Interviewer: The target is a TfoX/Sxy family protein from Alphaproteobacteria, possibly just one domain. Its sequence is: MAPSADFLAFLKDQLRGLGHITTRRMFSGAGLYCDGLIFALILRDTLYFKVDDGNRQAYEAEGLEPFTYEARGRKVRIGAYWQVPERLFDDPDEMLDWARGALAAARRAPAKKKPRAKSKRASG

The starting binder is a nanobody, numbered sequentially along its chain: QVQLQESGGGLVQAGGSLRLSCAASGNLSEFNGVGWYRQAPGKEREFVAGIIWVLPLSADSVKGRFTISRDNAKNTVYLQMNSLKPEDTAVYYCAADNIDRMDSYWGQGTQVTVSS

Predicted complex (target, then binder):
């Protein structure tokens, strides 16, 4: 089920302290971006934040796990995205704190800009 | 850059089936999201079915009736549409996304018309 406009507006309001938040509906969910970097996903009505070595311990301490699904007979673990603790929806200050960790992880990730016309890379 | 071309649309009776194809001229493996959207006259474009990484997703309105698949070797995305209803009538668009950036590429669309 696609996230409601009210839910997206709620998240954008709670996360206003991160900076300029844009949302983009994609597939049956949405991506949340700050400065053009994705830091959160909503998939199948569940909110996931971006995670790397810098913030993973907080998720492990909560007993959370990375998003895992089965496709084409294989288990696929999306280690970069973990479900957030449910309590964050009732605690705006903590939600923002966890979101700052996700944005920091997004900024640490190897980020290739989309290919532009041939002036950007010779291989294109 | 990728160019997307849909095919397989047409007129079909309610209860019938169609298979849409989306051939890419570029390298689809550069995109971690591919899928189908549709737009009926006077309505906003809506998501139909997609694949994020390798996870297939579909809109509730088509769940159980439409199946998406991807063949990277043929650089093609497919939408199998079964048990078609008149409300499925729309122009269907193929899209390829780089989810990590706000990049989207769209096909020209193919008309699907389901008669009652």

Where does it sit?

Designer: On the target's strands around R24, M26, Y33 and I38, the F27 loop, a patch around Y69, and the basic tail. Structures and outcomes alike are computed, not measured. Each variant faces the reference, the best design so far.

Interviewer: In the binder, CDR2's L55 touches target F67 and Y69, and CDR3's M102 touches target R24 and Y33. How does L55V/M102I look?

Designer: Unremarkable, with predicted binding unchanged. V55 keeps both aromatic partners but loses a backbone hydrogen bond, and I102 makes little contact. Binder P56 now meets Y69, perhaps compensating.

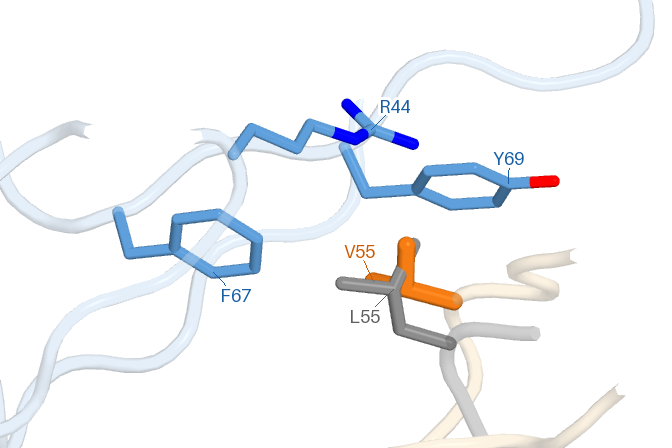
L55V beside target R44, F67 and Y69, with the old side chain gray, the new orange and target residues blue. These views use one predicted model apiece and draw its polar contacts as dashes; the text counts only contacts that most of the models share.

Interviewer: CDR1's V34 and CDR2's L57 both graze target F27. How is binding affected by V34I/L57I?

Designer: Negatively, in the prediction. No reliable pose emerges, and such faint contacts don't explain why.

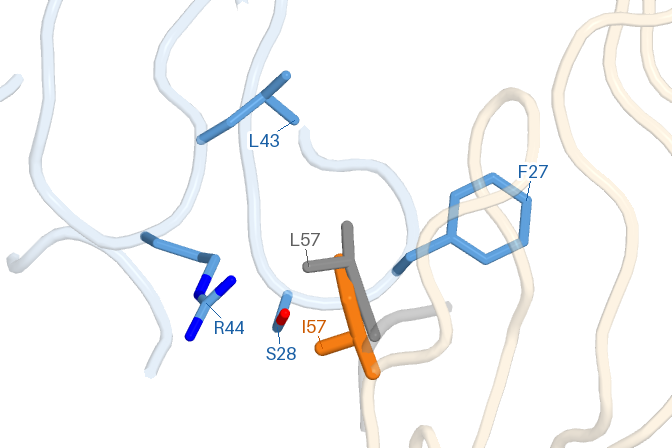
L57I near target F27, S28 and R44.

Interviewer: In CDR3, D97 pairs with target R24, I99 touches M26 and hydrogen-bonds to Y33 through its backbone, and Y105 has no steady partner. Would D97G/I99P/Y105N strengthen the grip?

Designer: No, the predicted grip is far weaker and the pose uncertain. Glycine forfeits the salt bridge and proline cannot donate a backbone hydrogen bond, but the blame can't be divided.

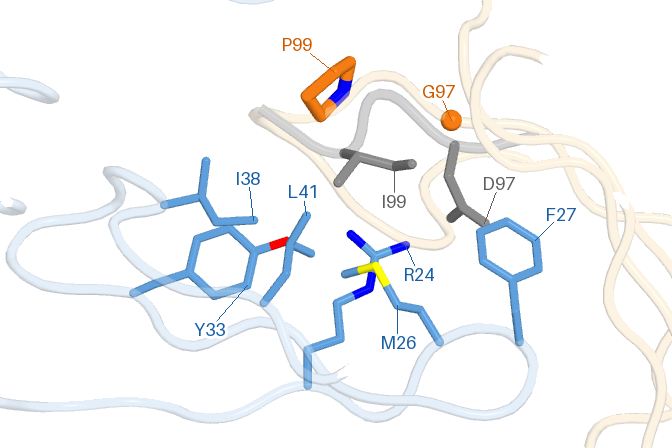
I99P and D97G laid onto the earlier pose, near target R24, M26 and Y33.

Interviewer: G35 in CDR1 brushes target F27, and D103 brushes R24. Would G35Y/D103N hurt?

Designer: Yes, modelled binding weakens, with no dependable pose. Tyrosine may not fit, or the lost negative charge may matter near basic target residues.

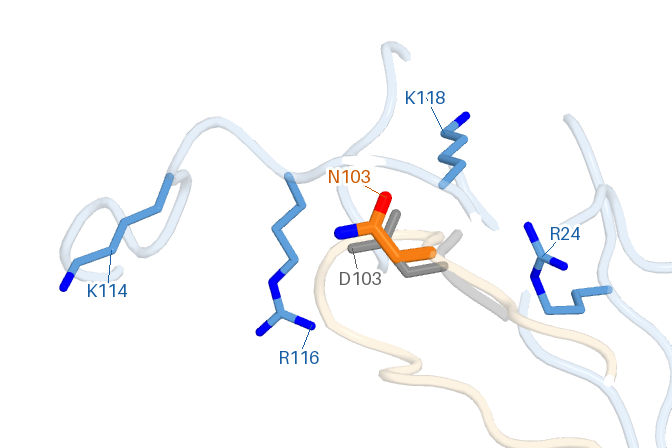
D103N near target R24, K114 and K118.

Interviewer: Back to M102, against target R24 and Y33. Say whether M102Y helps or hurts.

Designer: Neither, by prediction. Tyrosine keeps both partners, reaches T22 and makes a backbone hydrogen bond to R24, without apparent benefit.

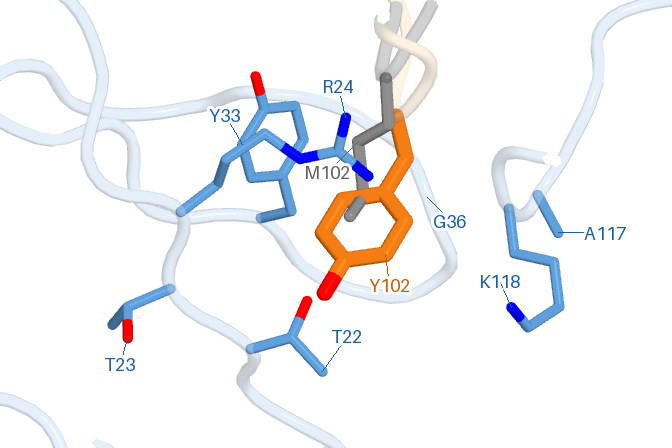
M102Y beside target T22, R24 and Y33.

Interviewer: CDR1's E30 just reaches target P115. Does E30D bring stronger binding?

Designer: No, computed binding matches the reference. The shorter acid has no steady contact, so that touch probably matters little.

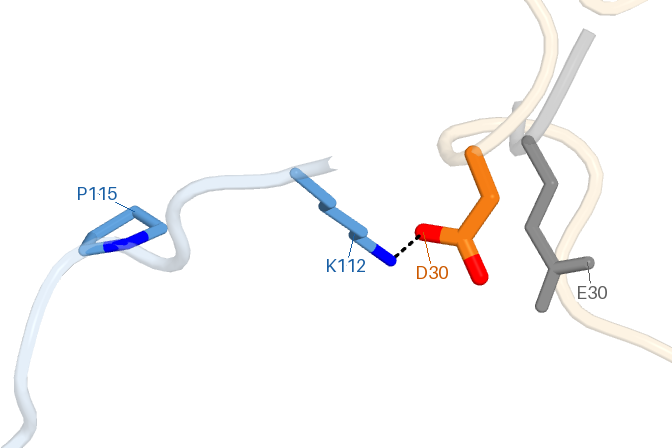
E30D near target K112 and P115.

Interviewer: CDR2's I52 rests on target F27, and S104 hydrogen-bonds to R24. How does I52P/S104T look?

Designer: Poor: predicted binding deteriorates and the placement is unreliable. Proline might distort CDR2, though threonine could contribute.

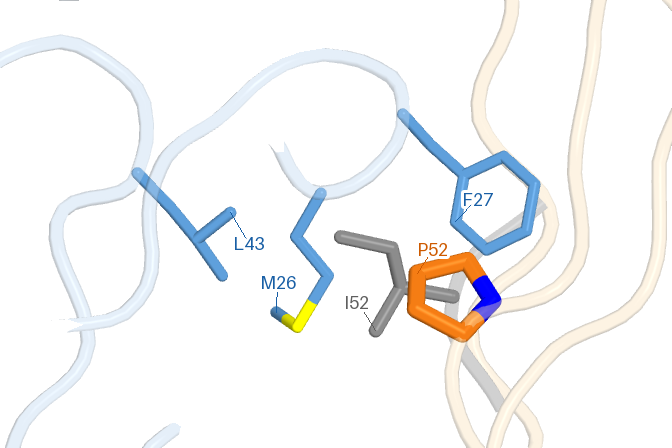
I52P near target M26, F27 and L43.

Interviewer: I51 skims target F27, while V54 lies against Y69 and hydrogen-bonds to it through the backbone. What does I51M/V54G do?

Designer: Predicted binding improves, making this the reference. M51 remains marginal, and G54 keeps the hydrogen bond without the packing. Glycine may ease the loop's turn, but neither mutation is tested alone.

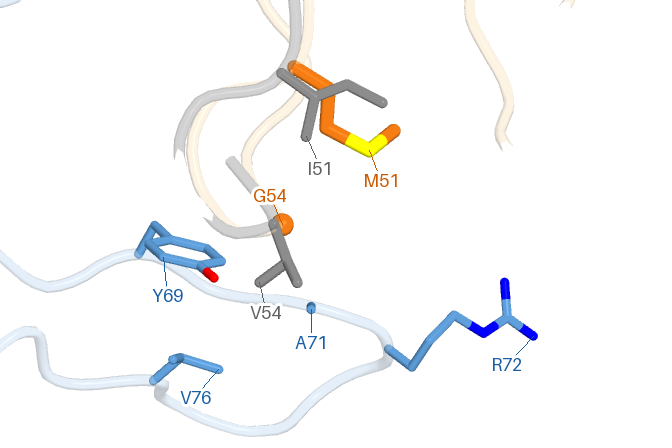
V54G and I51M, with target Y69, A71 and R72.

Interviewer: N98 hardly touches target R24. Would N98K strengthen the grip?

Designer: No, modelled binding stays roughly level. Lysine is equally peripheral, which probably explains the tolerance.

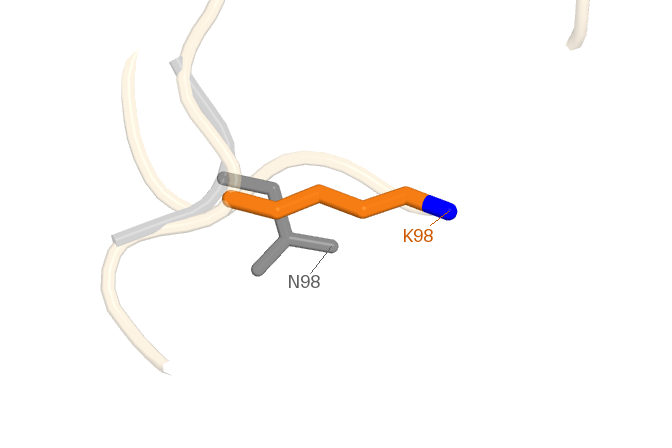
N98K, with no target residue close enough to draw.

Interviewer: G35 now lacks a steady partner, and D100 lightly touches target I38, K50 and Y81. Would G35R/D100W hurt?

Designer: Yes, predicted binding weakens. R35 meets F27 and W100 meets L41 and I78, but the pose shifts and binder G54 and L55 lose contacts with target Y69. The added bulk seems to displace CDR2.

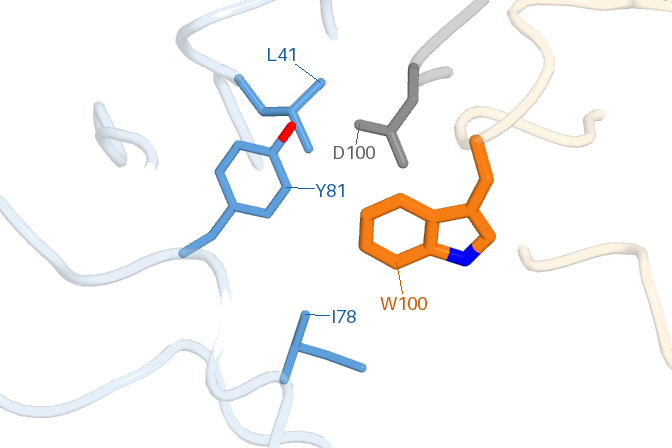
D100W near target L41, I78 and Y81, with the old binder laid onto the new pose.

Interviewer: G33 grazes target F27, G35 is free, and I99 sits against M26, I38 and L41. Does G33S/G35K/I99E help or hurt?

Designer: It hurts the prediction badly, leaving no trustworthy pose. Burying glutamate among hydrophobic residues is a plausible cause, as is crowding where the glycines were.

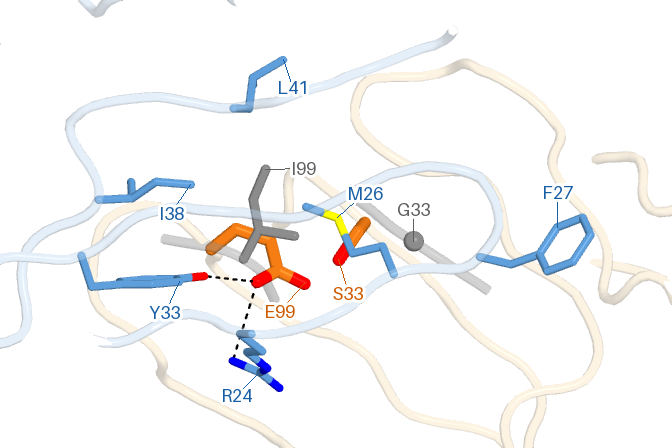
I99E and G33S near target M26, F27, I38 and L41.

Interviewer: I52 now contacts target F27 and L43. Does I52L bind more strongly than the reference?

Designer: Yes, in the prediction, so it carries forward. Leucine keeps both partners, and binder S58 gains a backbone hydrogen bond to target S28. Moving the branch outward probably suits this hydrophobic spot.

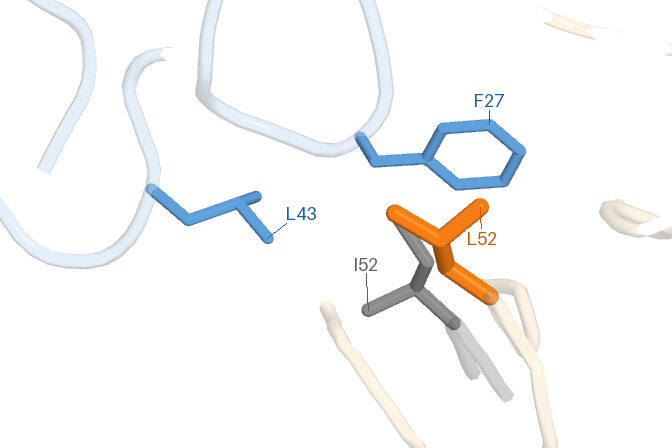
I52L beside target F27 and L43.

Interviewer: M102 still lies on target R24 and Y33. How does M102R look?

Designer: Expected binding is unchanged. Arginine keeps Y33 and swaps R24 packing for a hydrogen bond to T22, apparently an even trade.

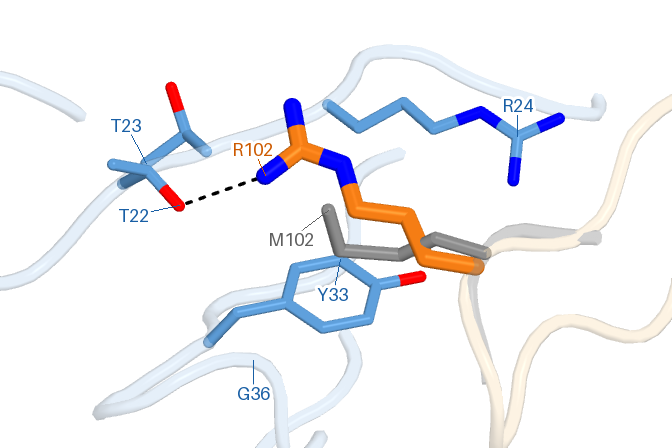
M102R beside target T22, R24 and Y33.

Interviewer: CDR1's N32 has no steady partner, and M102 has those same neighbours. How does N32D/M102Y affect binding?

Designer: Hardly at all, as modelled. D32 forms a salt bridge with target K112 and Y102 preserves the packing. However, binder W53 leaves target Y69 and D100 loses a hydrogen bond to Y81, possibly cancelling any gain.

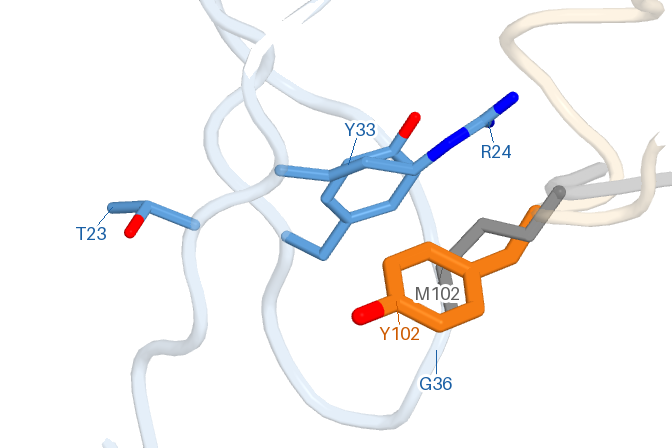
M102Y near target R24, Y33 and G36.

Interviewer: In the reference, D100 touches target I38, forms a salt bridge with K50 and hydrogen-bonds to Y81. Would D100V strengthen the grip?

Designer: No, the predicted grip weakens. Valine only brushes I38 and can make neither polar interaction, so this spot seems to prefer the acid.

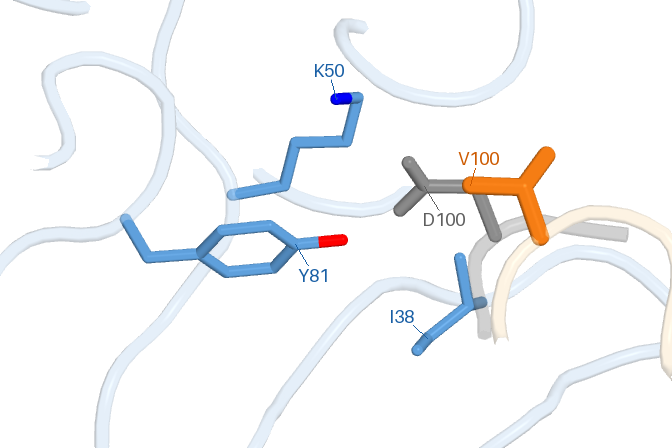
D100V beside target I38, K50 and Y81.

Interviewer: CDR2's W53 spans target L41, L43, F67, Y69, I78 and Y81, while M102 covers R24 and Y33. Would W53Y/M102E hurt?

Designer: Yes, computed binding weakens. Y53 keeps a backbone hydrogen bond to Y69 but packs only against I78 and Y81, and E102 loses R24. Tyrosine's hydroxyl may suit this oily patch poorly, though the glutamate could be responsible.

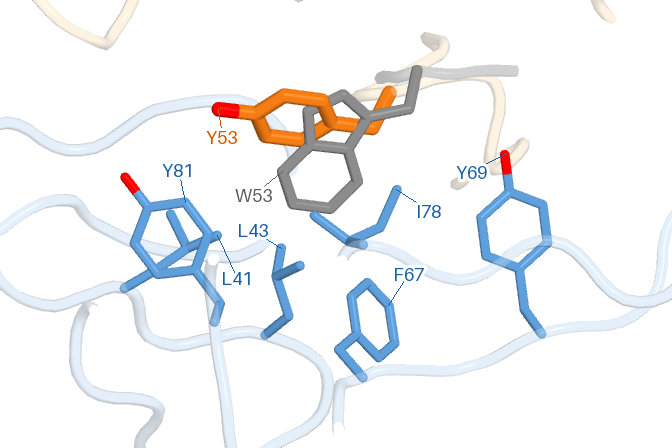
W53Y among target L41, F67, Y69, I78 and Y81.

Interviewer: S104 now has no steady contact, and M102 remains on target R24 and Y33. Does M102Y/S104F help or hurt?

Designer: Neither, the prediction says. Y102 keeps those partners, and F104 scarcely reaches R24. The pose shifts, with framework Y37 gaining a hydrogen bond to target F27's backbone while other contacts slip, perhaps evening out.

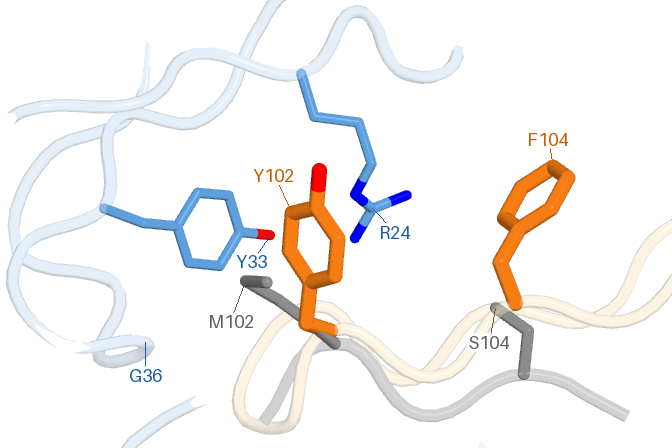
M102Y and S104F near target R24 and Y33.

Interviewer: D97 now only grazes target F27, with M102 as before. Does D97L/M102Y bring stronger binding?

Designer: Yes, predicted binding strengthens, and this becomes the reference. L97 packs against F27, Y102 adds M26, and binder Y37 hydrogen-bonds to F27's backbone. Since M102Y has brought no gain elsewhere, replacing an unpaired charge with leucine probably matters, though the pair may cooperate.

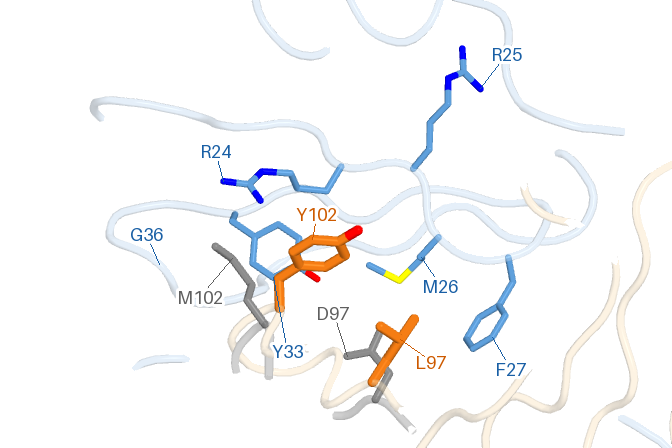
M102Y and D97L beside target R24, M26, F27 and Y33.

Interviewer: W53 covers the target patch from L41 to Y81, L55 touches F67 and Y69, and S104 is unengaged. How does W53F/L55M/S104F look?

Designer: Promising: predicted binding improves, and all three stay. F53 packs against L41 and I78, M55 adds R44, and both make backbone hydrogen bonds to Y69. F104 takes over target F27 as L97 moves to M26. The hydrophobic surfaces may fit together better, but no single mutation can take the credit.

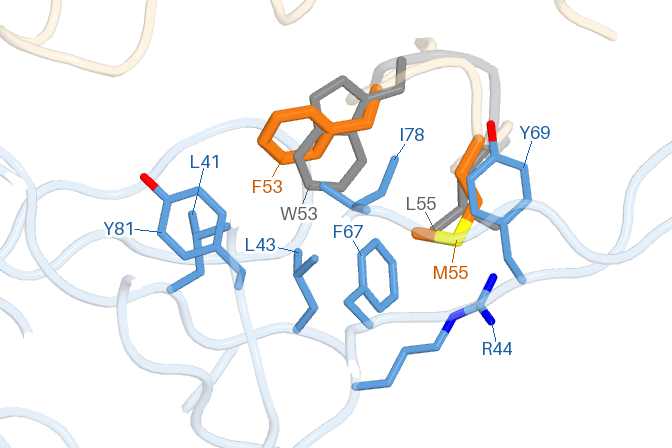
W53F and L55M among target L41, R44, F67, Y69 and I78.

Interviewer: Which design is best overall?

Designer: That one, predicted to bind far better than the start, with a confidently modelled interface. It carries I51M/I52L/W53F/V54G/L55M/D97L/M102Y/S104F: QVQLQESGGGLVQAGGSLRLSCAASGNLSEFNGVGWYRQAPGKEREFVAGMLFGMPLSADSVKGRFTISRDNAKNTVYLQMNSLKPEDTAVYYCAALNIDRYDFYWGQGTQVTVSS

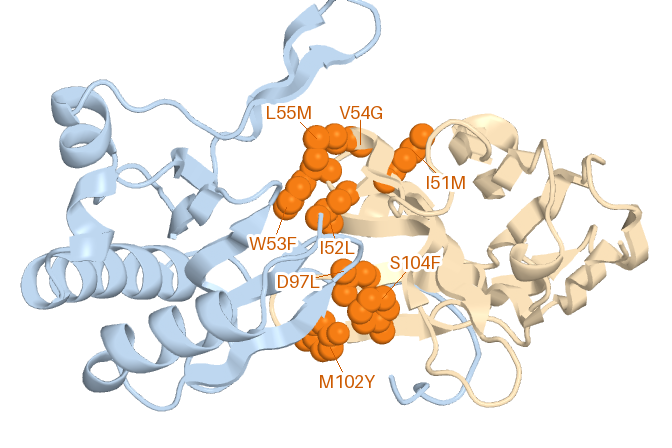
The final complex, target pale blue and binder pale orange, with changed side chains as orange spheres.

Interviewer: So what does this target want?

Designer: The predictions favor surrounding target F27 with hydrophobic side chains, here binder Y37, F47, L52, L57 and F104, with L97 and I99 against neighbouring M26. They favor a nonpolar ring at binder 53 for target L41 and I78, and leucine or methionine at 55 for F67 and Y69. Backbone hydrogen bonds to target Y69 and Y33 help hold the loops in the model.

Keep aspartate at binder 100, while 102 accepts several side chains beside target Y33. Peripheral changes at 30 and 98 offer little. Be wary of proline at 52 or 99, charge at 99 and bulk at 35, although those warnings all come from combined mutations.